Engineer: The target is a cupin domain-containing protein from Candidatus Hydrogenedentes: MDSRPYLKVNAETQDKERSICGFRQRLLKKEDGAPTSVTRLRTDNAQAHWHRHTHEYYYVLSGEGAIIIDGEEVPVKAGDCVWIRPGHLHQAVGNFEALIMGTPPFDYDDVIMEPPGA

The starting binder is a nanobody, numbered sequentially along its chain: QVQLVESGGGMVQPGGSLRLSCAASGFTFSKYFMAWVRRAPGKGPEWVSTILGITGITYYADSVKGRFTISRDNAKNTLYLQMNSLKPEDTALYYCARLGPYYLDLSPEALDYWGQGTQVTVSS

In silico complex, binder last:
């Protein structure tokens, strides 16, 4: 199917994996060659982190909570879309589900746990 | 000047209840996550509970979950801890504390200002 003009993935066919932000189902990944990663996430005990390169987007599907961005509590609920530029520490808190998109796609080497400027 | 002043401690029998209060001043209360931390005799600080400033989302240590309820009144700059079903192991000096501004961290090390504490003693 790699000759098709599209790739279609249903989240329910994807393994639920533990990540630093909760339980995820990866829909589009760096390995697929897509310019943006897309992941369905249920937040759970998320760790604070940031990226040097990747722009991160949250689109909240259900539930409510907050994203702590550089120490600021940003409340979120279903329908909210949040763009987090590279270089900013962020941590999802509360109980919600979201699509997480990253442009360029998320990379292991671009996930930094130490606060910026440390 | 940041000030945190706890009250409501005392002596109570096992199974009893107490409500702690913490009056906050010198900062924009609603912008800060607030916590309760306790220090039992001969022990280091133990995180008890945290509440977020805007959403009011709460977190509890496993040892108190289901028995303690943290709350805040942003209009009165006051933090509360309702303690029910108290046990002798809950005996401690209880501190109101403010979380530093970087991210949610449930450890005592993340707390930048502490009150002087209020004593809770649970004994027969």
């Amino acid at each position: 199917m790699d000759s098709r003009p599209y790739l279609k993935v249903n989240a329910e066919t994807q393994d639920k994996e533990r990540s630093i932000c909760g339980f995820r189902q990866r829909l589009l990944k760096k390995e697929d060659g897509a310019p943006t990663s897309v992941t369905r996430l249920r937040t759970d005990n998320a760790q604070a982190h940031w990226h040097r390169h990747t722009h991160e987007y949250y689109y909240v599907l259900s539930g409510e909570g907050a994203i702590i961005i550089d120490g600021e509590e940003v409340p979120v609920k279903a329908g909210d879309c949040v763009w987090i530029r590279p270089g900013h520490l962020h941590q999802a808190v509360g109980n919600f589900e979201a699509l997480i998109m990253g442009t360029p796609p998320f990379d292991y080497d671009d996930v930094i746990m130490e606060p910026p400027g440390a | 000047q940041v000030q945190l002043v706890e009250s409501g401690g005392g002596m109570v029998q096992p199974g009893g209840s107490l409500r702690l209060s913490c009056a906050a001043s010198g900062f924009t209360f609603s912008k800060y996550f607030m916590a309760w931390v306790r220090r039992a005799p001969g022990k280091g600080p133990e995180w008890v509970s945290t509440i977020l400033g805007i959403t009011g989302i709460t977190y509890y240590a496993d040892s108190v979950k289901g028995r303690f309820t943290i709350s805040r009144d942003n209009a009165k700059n006051t933090l509360y801890l309702q303690m029910n079903s108290l046990k002798p192991e809950d005996t401690a000096l209880y501190y109101c504390a403010r979380l530093g501004p970087y991210y949610l961290d449930l450890s005592p090390e993340a707390l930048d200002y502490w009150g002087q504490g209020t004593q809770v003693t649970v004994s027969s």

Analyst: All structures and binding effects here are computed, not measured.

Engineer: Binder Leu104 rests against target Val93, and its backbone hydrogen-bonds to target Gln91. Does Leu104Gln hurt binding?

Analyst: Yes, predicted binding suffers badly, and the starting design remains the incumbent. The mutant has no reliable pose, but a polar amide probably suits the greasy valine poorly.

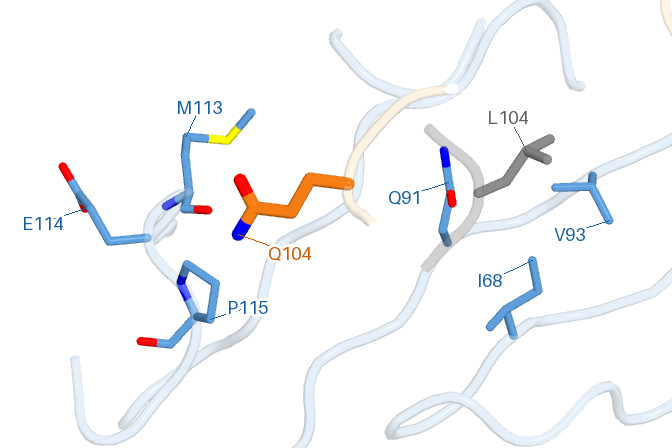
Leu104Gln overlaid on the earlier pose, with the old side chain gray, the new one orange, and target residues including Gln91 and Val93 blue. Each close-up shows one of several predicted models, with close polar atoms joined by dashes; the text goes by what most predictions agree on, which may be fewer bonds.

Engineer: Binder Gly53 bonds through its backbone to target Glu73. Does Gly53Tyr + Leu104Gln hurt or help?

Analyst: It hurts greatly in the prediction, so neither is kept. Again no dependable pose emerges. The glutamine alone does comparable damage, leaving the tyrosine's effect unknown.

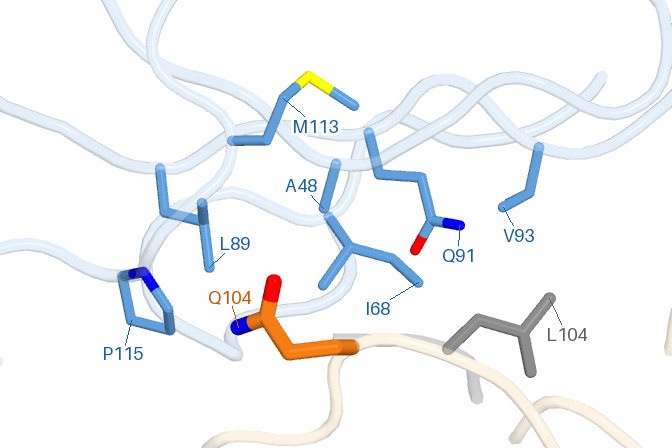
Leu104Gln from the double mutant, overlaid on the earlier pose near target Ile68, Gln91 and Val93.

Engineer: Binder Gly56 grazes target Glu73, while binder Tyr102 shares a backbone-to-backbone hydrogen bond with target Gly71. Rate Gly56Tyr + Tyr102Leu.

Analyst: Beneficial, by prediction, and this becomes the incumbent. The new Tyr56 still only grazes the glutamate. Leu102 keeps the backbone bond and settles against target Asp70 and Gly71. Leucine may fit that loop better than a broad ring, though neither replacement is isolated.

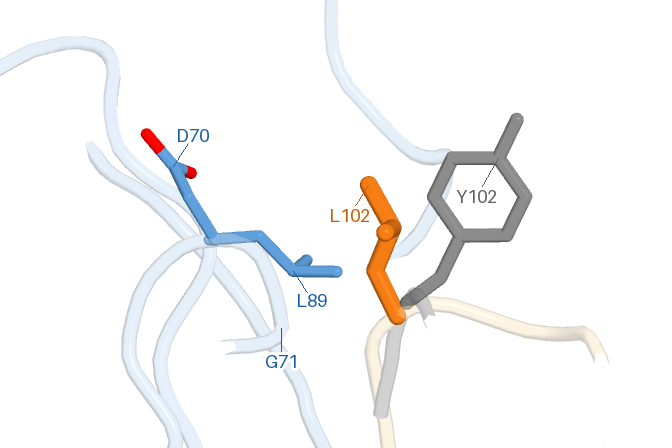
Tyr102Leu beside target Asp70, Gly71 and Leu89.

Engineer: Binder Ile54 lies against target Glu73 and bonds to it through the backbone. With Ile54Arg + Leu102Tyr, which also restores the tyrosine by target Gly71, does binding go down?

Analyst: Yes, predicted binding falls, and the incumbent stays. The arginine adds a hydrogen bond to target Glu73's backbone, but the tyrosine gives up the packing on target Asp70 and Gly71. That loss may contribute, as may removing isoleucine's compact hydrophobic surface.

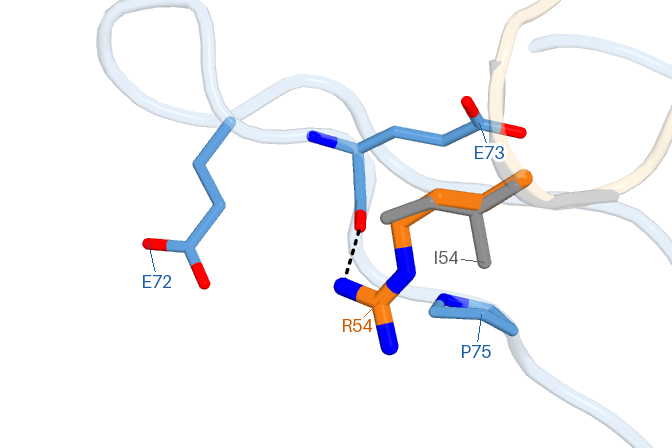
Ile54Arg beside target Glu72, Glu73 and Pro75.

Engineer: Binder Pro101 has no lasting target contact, and binder Tyr103 sits against target Ala48 and Leu89. How does Pro101Arg + Tyr103Asn alter the interaction?

Analyst: The modelled interaction is about the same, so the incumbent holds. The arginine finds no steady partner, and the smaller asparagine reaches target Ala48 but not Leu89. Either both matter little or their effects cancel.

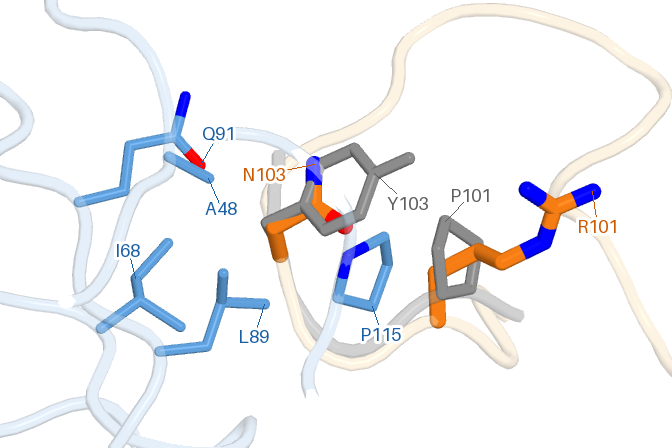
Pro101Arg + Tyr103Asn with target residues including Ala48 and Leu89.

Engineer: Would Ile54Tyr, replacing the isoleucine against target Glu73, bind more weakly than the incumbent, or more strongly?

Analyst: More weakly, the prediction says, so it is dropped. The tyrosine adds contact with target Pro75 and a bond to Glu73's backbone, and binder Ile57 and Tyr59 engage target Gly94. However, binder Leu102 stops packing against target Gly71. The ring may shift the binder, trading one fit for another.

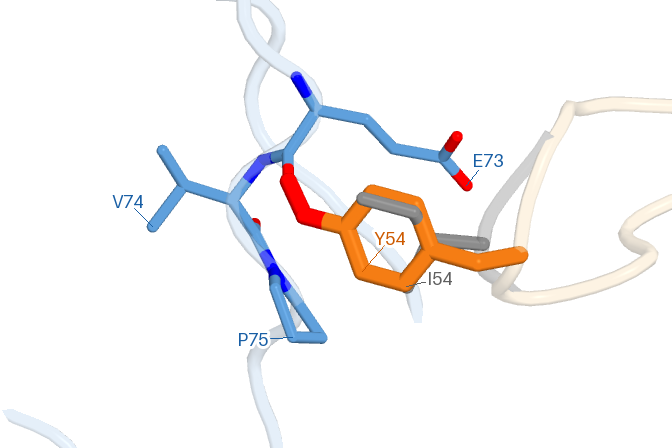
Ile54Tyr beside target Glu73, Val74 and Pro75.

Engineer: Leu104Phe changes the leucine that meets target Gln91 and Val93. Does it hurt binding?

Analyst: Yes, computed binding suffers, and leucine stays. Phenylalanine keeps both contacts, but binder Leu102 loses its packing against target Gly71. Hydrophobicity seems insufficient here without the appropriate size and shape.

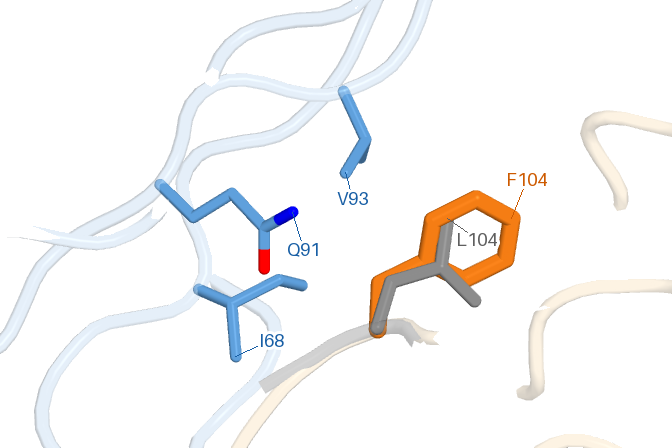
Leu104Phe beside target Ile68, Gln91 and Val93.

Engineer: Say whether Pro101Arg alone, at that proline with no steady target partner, hurts or helps.

Analyst: It helps predicted binding and joins the incumbent. The arginine makes no lasting contact either, so contacts don't explain the gain. Since adding Tyr103Asn erases this benefit, the binder's ring against target Leu89 appears valuable.

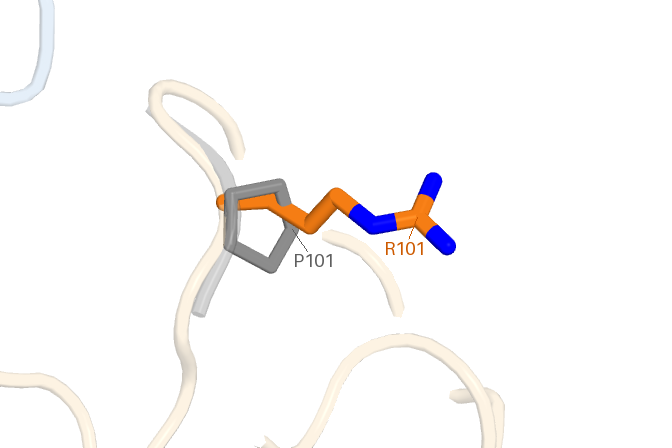
Pro101Arg, with no target residue near enough to draw.

Engineer: Binder Leu102 touches target Asp70 and Gly71, and binder Tyr103 touches target Ala48 and Leu89. Rate Leu102Tyr + Tyr103Ser.

Analyst: Very harmful, as modelled, so both are discarded. The new Tyr102 keeps its backbone bond but leans on target Leu89 and Pro115 instead. Serine only skims target Ala48, Ile68, Leu89 and Gln91, and is probably too short to cover this largely hydrophobic patch. Both replacements may contribute.

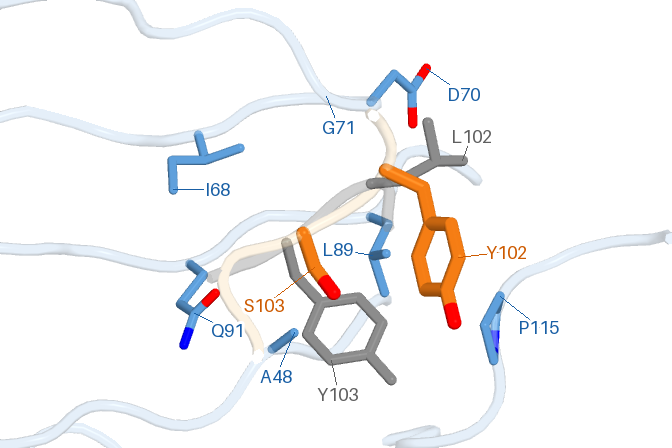
Leu102Tyr + Tyr103Ser with target residues including Ala48, Gly71, Leu89 and Pro115.

Engineer: Binder Gly53 has its backbone bond to target Glu73, and binder Leu99 has no stable contact. After Gly53Asn + Leu99Asn, does binding go down?

Analyst: No, it is predicted to rise, and both enter the incumbent. The new Asn53 retains the bond, Asn99 gains no steady partner, and binder Phe33 loses contact with target Glu73. None of this explains the gain or shows which replacement supplies it.

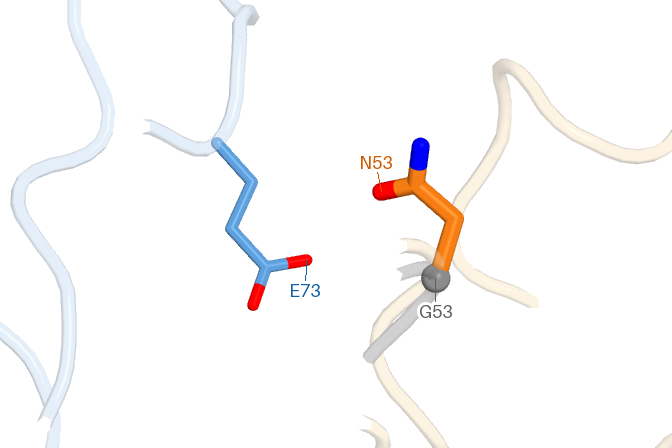
Gly53Asn beside target Glu73.

Engineer: Binder Ile54 now touches target Glu73 and Pro75, while binder Leu104 still meets target Gln91 and Val93. How does Ile54Leu + Leu104Phe alter the interaction?

Analyst: The predicted interaction is greatly diminished, and the incumbent stands. Both positions keep their contacts, and binder Phe33 regains target Glu73, so contacts alone offer no explanation. Leu104Phe is unfavorable in an earlier background, and leucine's different branching at 54 may add a cost.

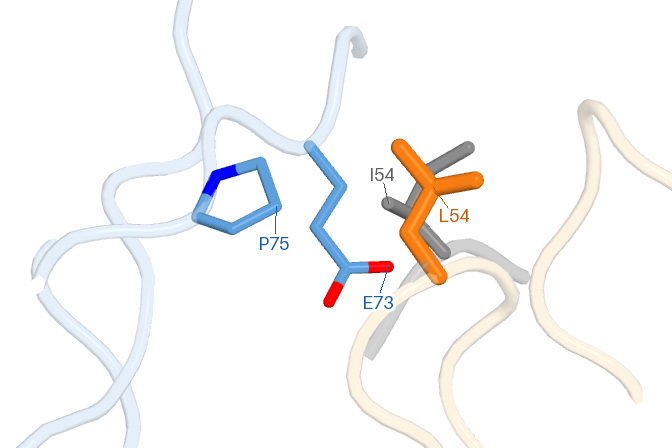
Ile54Leu beside target Glu73 and Pro75.

Engineer: Like binder Ile54, Thr55 lies against target Glu73 and Pro75. Both its backbone and its hydroxyl bond to that glutamate. Would Ile54Tyr + Thr55Asn be weaker or stronger?

Analyst: Much weaker, by prediction, and it is set aside. The tyrosine touches target Glu73 without the backbone bond, and the asparagine holds no steady contact. Binder Asn53 and Tyr56 gain packing on target Glu73 and Pro75 respectively, apparently too little to replace the hydrogen bonds.

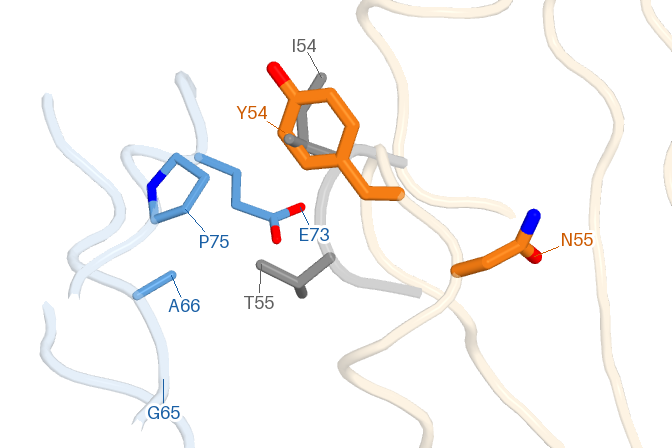
Ile54Tyr + Thr55Asn with target Gly65, Ala66, Glu73 and Pro75.

Engineer: Ile54Gly + Tyr103Asn changes the isoleucine on target Glu73 and Pro75 and the tyrosine on target Ala48 and Leu89. Does it hurt binding?

Analyst: Yes, expected binding drops sharply, and the incumbent remains. No trustworthy pose is available, but shrinking both side chains plausibly strips packing from two patches at once.

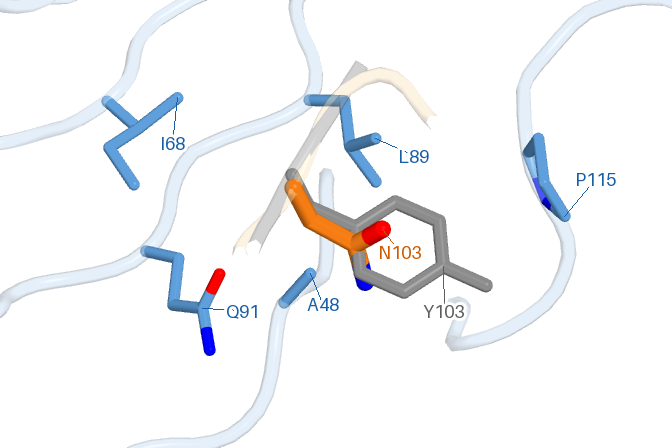
Tyr103Asn with target residues including Ala48, Ile68 and Leu89.

Engineer: Binder Phe33 rests on target Ile68, and binder Asp105 has no persistent contact. Does Phe33Trp + Asp105Ser hurt or help?

Analyst: It hurts modelled binding, so neither carries forward. Tryptophan still meets target Ile68, serine has no steady partner, and binder Ile57 gains target Val93. The contacts leave the decline unexplained.

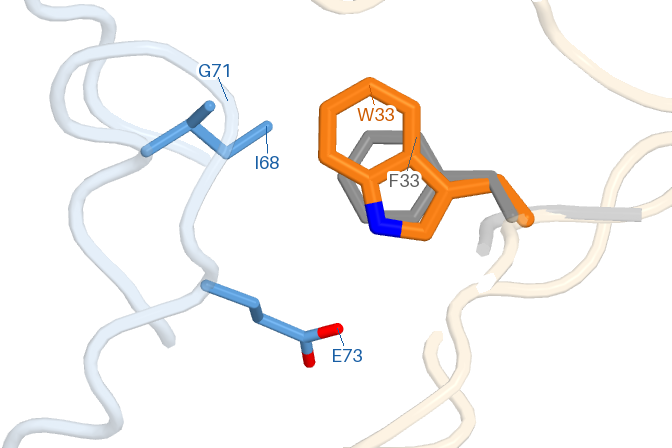
Phe33Trp beside target Ile68, Gly71 and Glu73.

Engineer: Binder Leu102 lies on target Asp70 and Gly71, and binder Leu104 on target Val93. Rate Leu102Asn + Leu104Thr.

Analyst: Strongly harmful in the prediction, so both leucines stay. Asparagine bonds to target Gly71 through its side chain in place of its backbone and leaves Asp70. Threonine adds a bond to target Gln91 but leaves Val93. Elsewhere, binder Ile57 reaches target Val93, and binder Tyr103 meets target Ile68 and bonds to Asp70's backbone. Polar groups must shed water to pair up, so the new bonds may not repay the lost hydrophobic packing.

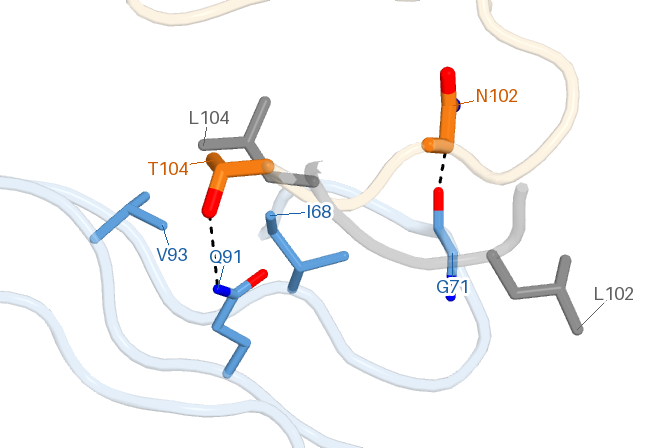
Leu102Asn + Leu104Thr, with the old binder overlaid on the new pose, near target Ile68, Gly71, Gln91 and Val93.

Engineer: Binder Leu52 touches target Glu73, and binder Tyr103 covers target Ala48 and Leu89. Would Leu52Tyr + Tyr103Arg be weaker or stronger?

Analyst: Far weaker, as computed, leaving the incumbent in place. The pose is too uncertain to read. Crowding near the glutamate or charge on a hydrophobic patch could be responsible.

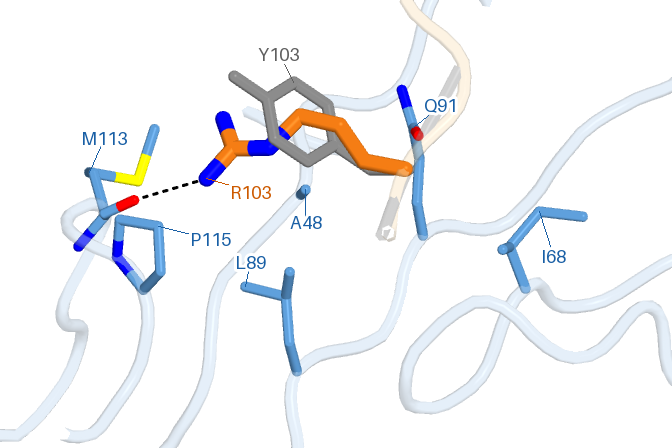
Tyr103Arg with target residues including Ala48, Leu89 and Met113.

Engineer: Which design is best overall?

Analyst: The one carrying Gly53Asn + Gly56Tyr + Leu99Asn + Pro101Arg + Tyr102Leu. It has a confidently modelled interface and is predicted to bind far better than the start: QVQLVESGGGMVQPGGSLRLSCAASGFTFSKYFMAWVRRAPGKGPEWVSTILNITYITYYADSVKGRFTISRDNAKNTLYLQMNSLKPEDTALYYCARNGRLYLDLSPEALDYWGQGTQVTVSS

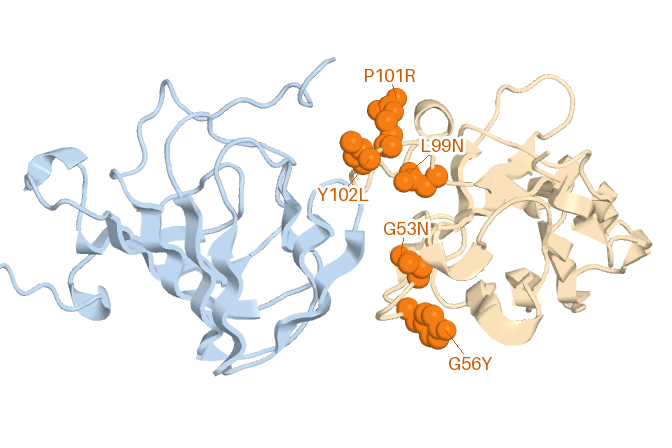
The final complex, with the target pale blue, the binder pale orange, and side chains that differ from the start as orange spheres.

Engineer: What does this target want from a binder?

Analyst: The predictions favor a CDR2 loop that grips target Glu73 through the backbone of binder residues 53 to 55 and the Thr55 hydroxyl. Binder Leu52 lies alongside, while Ile54 and Thr55 also cover target Pro75. In CDR1, binder Phe33 rests on target Ile68.

In CDR3, they favor leucine at 102 against target Asp70 and Gly71, tyrosine's ring at 103 over target Ala48 and Leu89, and leucine at 104 on target Val93, with backbone bonds to target Gly71 and Gln91. Binder Arg101 helps without a steady contact, while Asn53, Tyr56 and Asn99 are supported only in paired replacements.

They disfavor glutamine or phenylalanine at 104, tyrosine at 54, and combinations that put small or charged residues at 103 or disturb Thr55. Extra hydrogen bonds are not expected to make up for losing a well-shaped hydrophobic contact.